Target, valyl-tRNA synthetase from Alphaproteobacteria: MDVTPLIPEGRQVVESYGGSRFRVTGTIYESSILVFPDRTLAWPVTTFEQIDAESLAAFHAEGMPPVDILLIGCGRQMRFIPADLRAALRAHGIVIDAMDTGAACRTYNVLMSEDRRVAAALIAVE

Starting antibody Fv, numbered sequentially along each chain: VH: QVQLQESGPGLVKPSQTLSLTCSFSGFSLSDDDFELGWIRQPSGKGLEWLAHIDFDDDKDYNPSLKSRLTISKDTSKNQVSLKITSVTAADTAVYFCARDNQLTRSFTSWGQGTLVTVSS VL: DIQMTQSTSSLSASVGDRVTITCRASQSVSLMLNWYQQKPGKAVKLLIYWASVLQSGVPSRFSGSGSGTDYTLTISSLQQEDFATYFCQQVFKLPLTFGQGTKLEIK

Predicted complex (target, then binder):
Amino acid sequence: MDVTPLIPEGRQVVESYGGSRFRVTGTIYESSILVFPDRTLAWPVTTFEQIDAESLAAFHAEGMPPVDILLIGCGRQMRFIPADLRAALRAHGIVIDAMDTGAACRTYNVLMSEDRRVAAALIAVE
Amino acid sequence: QVQLQESGPGLVKPSQTLSLTCSFSGFSLSDDDFELGWIRQPSGKGLEWLAHIDFDDDKDYNPSLKSRLTISKDTSKNQVSLKITSVTAADTAVYFCARDNQLTRSFTSWGQGTLVTVSS
Amino acid sequence: DIQMTQSTSSLSASVGDRVTITCRASQSVSLMLNWYQQKPGKAVKLLIYWASVLQSGVPSRFSGSGSGTDYTLTISSLQQEDFATYFCQQVFKLPLTFGQGTKLEIK
């Protein structure tokens, strides 16, 4: 039922998705989100086409947790990330892995349970 | 306490539509992590996942049966149904419904199963 | 589709034995692997999810391990009630797929 006992206290865990919402560690977000190990931020991106280097800049911003792997939840279906966007994030040591939003939620939780330096950018799905 | 129970026709003739219903208690179709799946097991064989449906009416089907399956939910009755069209003897199996969580995809609670035989 | 192979279809053991059941995936499933127990006349029971996480209410003699394509279920000291059929399942990609099962019998 509850997957939070495996995640260290203070870590973010995606607990549900769908209906244009996410529940993350007890908090409801009615938008797309950026998920870090210690915090979750609302993300104004609503479609895959709006994703660019600027919309992902928080993952290498000063004061944010270090990120090795960035999961991109593209919506209901996996989409291909442009090479220039991959290169822009790679320049900050970040490897992008793109998948549908549900897969990204599940992958984030598994990698977080292994204490990996993972974060996620998740487009909300209906 | 979570409980699930399958209901089905027992015997179905080839080419007909098989209809199954899962009734359950201890959780709700409106729970925001709700997901429920159907799994079958032919006699003496392994388990085969058929379909699942979540609270947001998002559905996935096993592509090996893709055009023959329909999963749906009835919120007023707290039930989930599965239909399989154009059945053959290969569809003879025990059919289970099972609760899962959309984030772990682990079937935490299963019904006892209902045997469906496809025979002339 | 990701094929799940349990190379041993039947295994004989005695109460008190340490038993290991293996499961191999045709490609990496990134720890998204579950183990189930099936007994005649009883509901199927989830034992392990995410390869190694023990489901609530499951005895601690059960454990899971592995990564990538190779996973194991271990029963550290077999009890009378543990004689059953055990299935692995991957949940990394659709369709969700199960191993063929390993039947554990009294020696």

All structures and binding outcomes here are computed from models of the complex rather than measured.

## Variant 1

The swaps are VH D56N, Q102V and L103Y. D56 and Q102 hydrogen-bond to the target backbone at G19 and Y17, respectively, while L103 nestles among target V14, E15, S16, Y17, C105 and R106. What the trio produces is far weaker predicted binding, so the starting design remains the baseline. No reliable binding pose emerges. Tyrosine may be too large for the leucine's site, but its effect is not isolated.

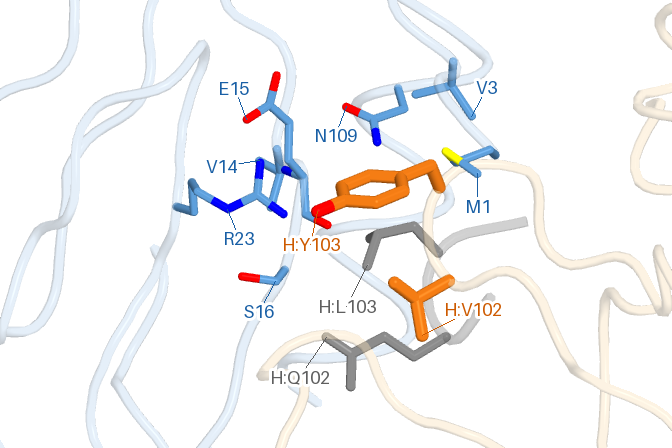
VH L103Y and Q102V overlaid on the baseline pose near target V14, E15 and S16, with old side chains gray, new ones orange and target residues blue. Here and below, any dashes link polar atoms that lie close in one sampled model; some don't hold up in repeat predictions, and the text doesn't count them.

## Variant 2

VH F55P replaces a ring lying against target Y17 and G18, and VH R105L replaces an arginine resting on target R106. The resulting Fv is a far weaker predicted hit than the baseline and is set aside. Its placement on the target is uncertain. Lost packing at either position, or a loop distorted by proline, could be responsible.

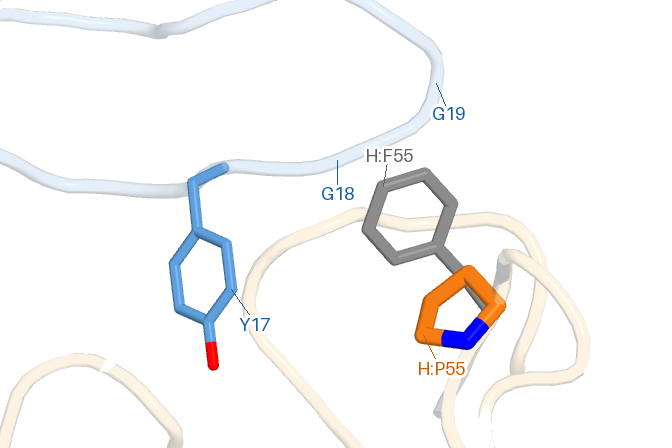
VH F55P overlaid on the baseline pose beside target Y17, G18 and G19.

## Variant 3

VH L103K alone changes the leucine lodged between target residues 14–17 and the helix bearing C105 and R106. Swap in lysine and the Fv ends up a far weaker binder in the prediction, so leucine stays. The model finds no dependable pose, plausibly because burying a charge near target R106 is costly.

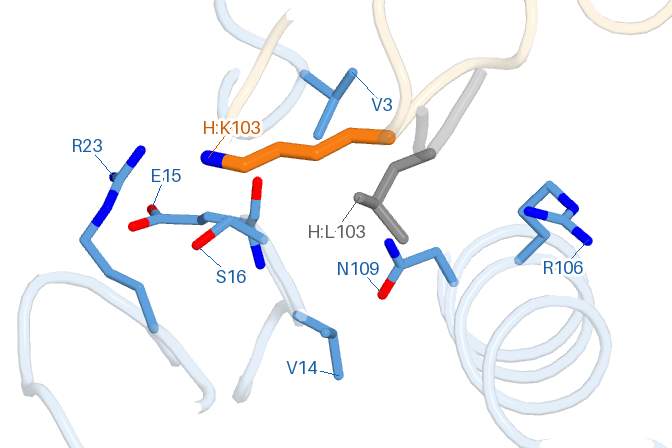
VH L103K superimposed on the baseline pose among target V14, E15, S16 and R106.

## Variant 4

VH D32M replaces an aspartate that hydrogen-bonds to target S16 and forms a salt bridge with target R23. When it comes to this swap, predicted binding stays about where it was, and the baseline keeps aspartate. Methionine lies against target S16, Y17, R21 and F22, suggesting that added packing roughly offsets the lost polar bonds.

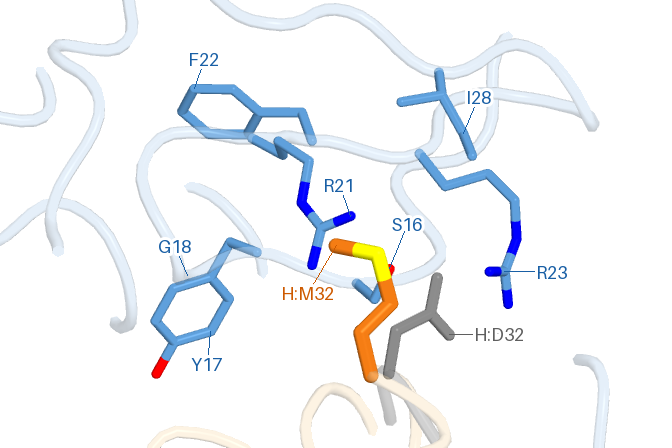
VH D32M with target S16, Y17, R21, F22 and R23.

## Variant 5

VH F55L removes the ring touching target Y17 and G18, while VH L103Y enlarges the side chain between the target's strand and helix. What this pair produces is far weaker modelled binding, and neither swap is kept. Without a trustworthy pose, new contacts cannot be assigned. The tyrosine shared with variant 1 is a suspect, although F55L may contribute.

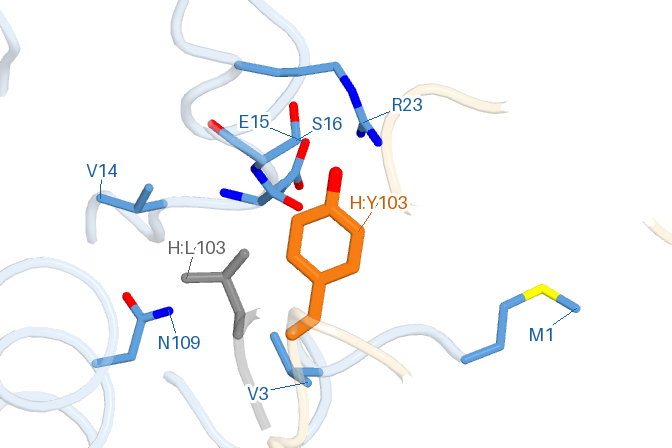
VH L103Y laid onto the baseline pose near target V3, V14, E15 and N109.

## Variant 6

VH D32W replaces the polar partner of target S16 and R23, and VH L103Y again alters the contact with target V14 through Y17. The Fv carrying both is a far weaker computed hit, leaving the baseline unchanged. It cannot be placed with confidence. Every variant so far with VH Y103 fares badly, which is consistent with crowding, though each carries other swaps.

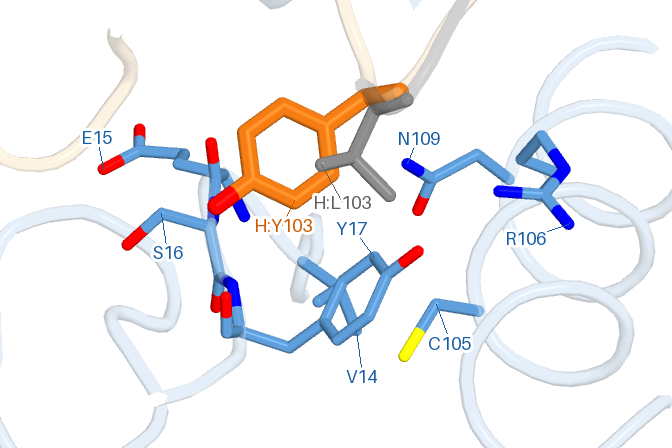
VH L103Y overlaid on the baseline pose with target V14, Y17, C105 and R106.

## Variant 7

VH D56N converts the CDR-H2 aspartate bonded to the backbone of target G19 into an amide. Swap it in by itself and the Fv ends up a far stronger predicted binder, becoming the new baseline. Asparagine hydrogen-bonds to the backbone of target E126 instead. It probably helps by shedding negative charge near that acidic residue and supplying a hydrogen-bond donor. The companion swaps in variant 1 evidently mask this benefit.

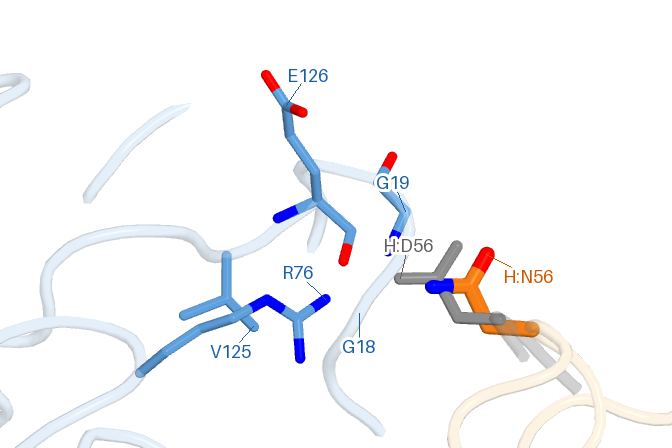
VH D56N with target G19, R76 and E126.

## Variant 8

VH R105Q removes a positive charge that sits against the likewise positive target R106. As for predicted binding, it gets far worse, and arginine is retained. No credible pose remains to explain the loss. Together with variant 2, this suggests that the arginine's packing, or its support of the loop, outweighs any repulsion.

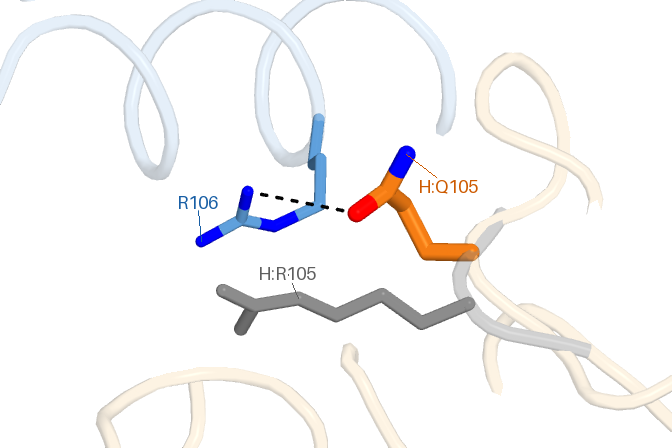
VH R105Q beside target R106.

## Variant 9

VH D32M is paired with VL V53K. In this baseline, the aspartate bonds to target S16, R21 and R23, and the valine touches target L6. What the pair produces is tighter predicted binding, and both swaps enter the baseline. Methionine rests on target S16, R21, F22 and R23, while lysine forms a salt bridge with target E114. Since D32M changes little in variant 4, the new bridge is the likelier cause, although V53K is never tested alone.

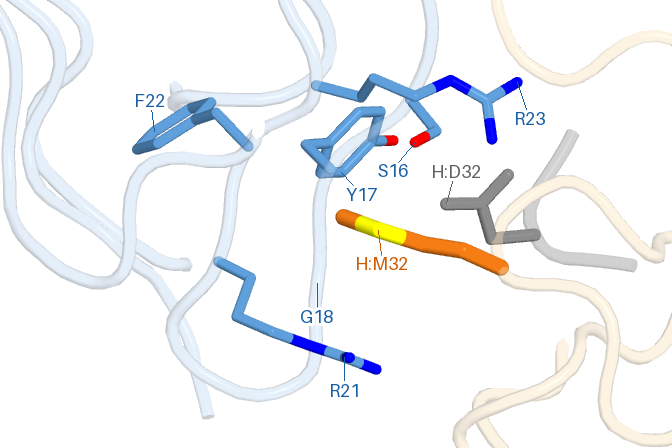
VH D32M among target S16, R21, F22 and R23.

## Variant 10

VH N56D and N101H replace asparagines that hydrogen-bond to the target backbone at E126 and V3, respectively. This Fv is a weaker predicted hit than the baseline, so both asparagines stay. Aspartate only grazes target G19 and E126, and histidine leans on V3 without the hydrogen bond. VH F55 also loses contact with target Y17. A penalty for the restored charge would agree with variant 7, but histidine may share the cost.

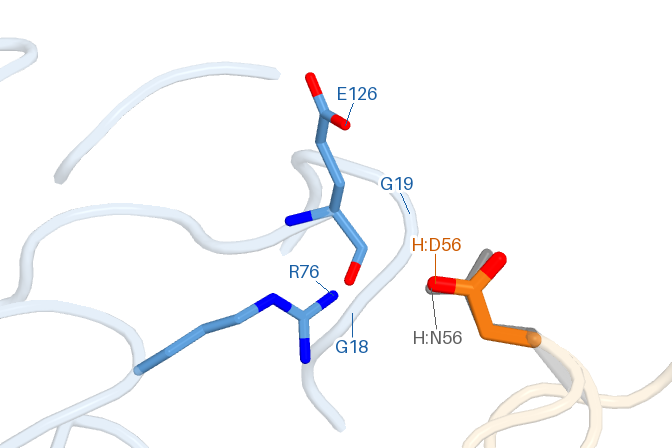
VH N56D near target G19, R76 and E126.

## Variant 11

The swaps are VH D100E, VH Q102M and VL S30N. Q102 touches target Y17 and hydrogen-bonds to its backbone, whereas D100 and S30 merely brush target D2 and V110, respectively. Swap in all three and the Fv ends up a stronger binder by computation, and it becomes the baseline. Methionine lies along target S16 and Y17, the other two new residues remain peripheral, and VH M32 now reaches target I28. Packing by VH M102 is a plausible explanation, though no variant isolates it.

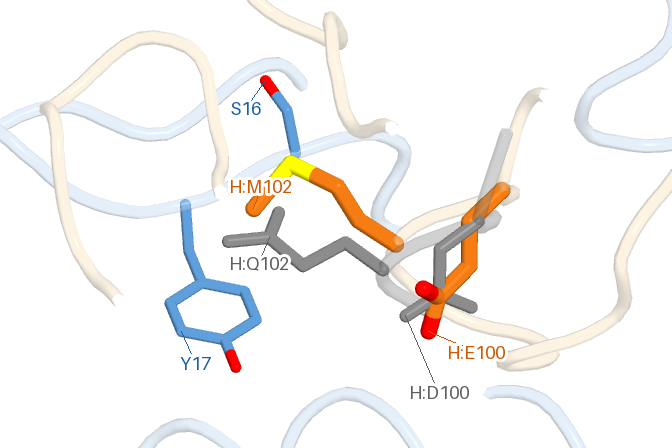
VH Q102M and D100E with target S16 and Y17.

## Variant 12

VH N56S and R99F accompany VL W50Q. N56 now only skims the target around G19 and E126, R99 makes no lasting contact, and W50 covers target N109, V110 and S113. When it comes to this set, modelled binding gets far worse, and the baseline stands. Glutamine scarcely reaches V110, serine stays marginal, and phenylalanine finds no steady partner. The bridge from VL K53 to target E114 also disappears. Losing the broad ring against the helix probably matters, though the VH swaps could disturb their loops.

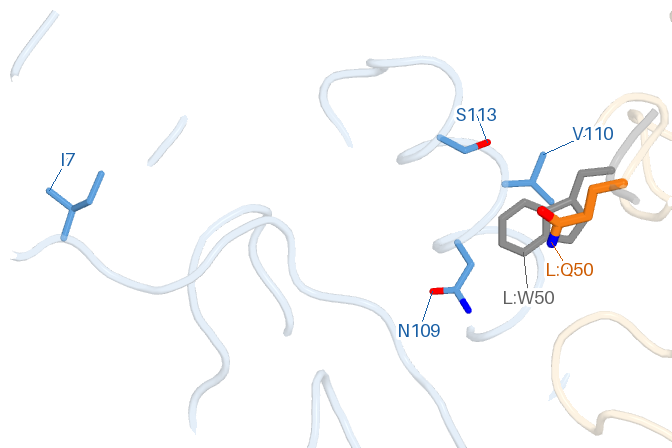
VL W50Q facing target N109, V110 and S113.

## Variant 13

VH D31F and M32Y are combined with VL Q55Y. D31 has no stable contact, M32 sits against target R21, F22, R23 and I28, and Q55 grazes target D2. What these aromatic swaps produce is far weaker predicted binding, and none is carried forward. The pose is too uncertain to interpret. A rigid ring may fit poorly where flexible methionine sits, a possibility that also applies to tryptophan in variant 6.

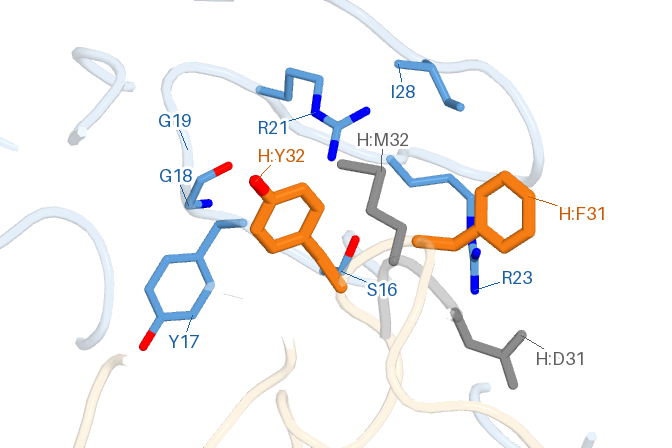
VH M32Y and D31F overlaid on the baseline pose near target S16, R21, R23 and I28.

## Variant 14

VH D31Y changes a residue without a steady target partner, and VL Y49L changes a framework tyrosine that lightly touches target L6. The Fv with both is a weaker predicted hit than the baseline and is not kept. Leucine settles against target L6 and the new tyrosine stays unengaged. VH M32 loses target R23 and I28, while CDR-H3 gains contacts with target S16 and R106. These mixed changes do not clearly explain the decline.

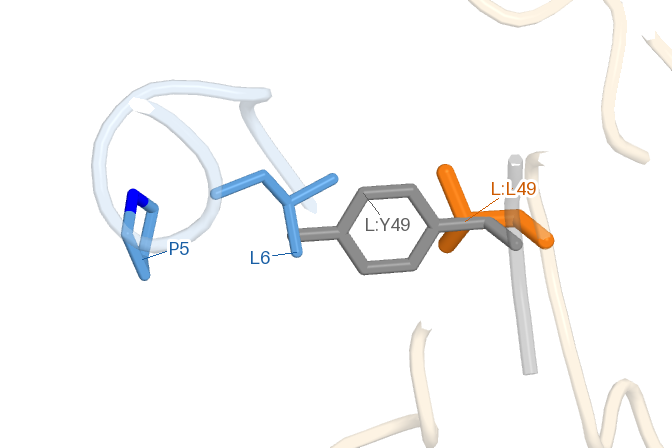
VL Y49L beside target P5 and L6.

## Final design and target preferences

Variant 11 is the best overall, with far stronger predicted binding than the start. It carries VH D32M, D56N, D100E and Q102M, plus VL S30N and V53K.

Final sequence: VH: QVQLQESGPGLVKPSQTLSLTCSFSGFSLSDMDFELGWIRQPSGKGLEWLAHIDFNDDKDYNPSLKSRLTISKDTSKNQVSLKITSVTAADTAVYFCARENMLTRSFTSWGQGTLVTVSS VL: DIQMTQSTSSLSASVGDRVTITCRASQSVNLMLNWYQQKPGKAVKLLIYWASKLQSGVPSRFSGSGSGTDYTLTISSLQQEDFATYFCQQVFKLPLTFGQGTKLEIK

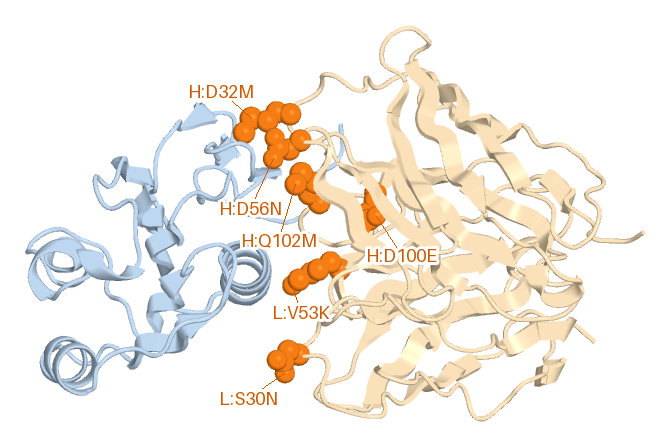
The whole final complex, with the target pale blue, the Fv pale orange and side chains that differ from the start as orange spheres.

Along the target's strands, the predictions favor leucine at VH 103, phenylalanine at VH 55 and flexible methionines at VH 32 and 102. Against the target helix spanning R106 to E114, they favor arginine at VH 105 despite the like charge, along with hydrophobic cover from VL L31, M32 and W50. Salt bridges complete the modelled interface, joining VH D33 to target R23, VH D58 to target R76 and VL K53 to target E114. Neutral asparagine at VH 56 gives the clearest predicted gain from a single swap.

The predictions most directly disfavor aspartate at VH 56, lysine at VH 103 and glutamine at VH 105. With less certainty, because the swaps occur only in combinations, they also disfavor aromatic bulk at VH 32 or 103 and removal of the rings at VH 55 or VL 50.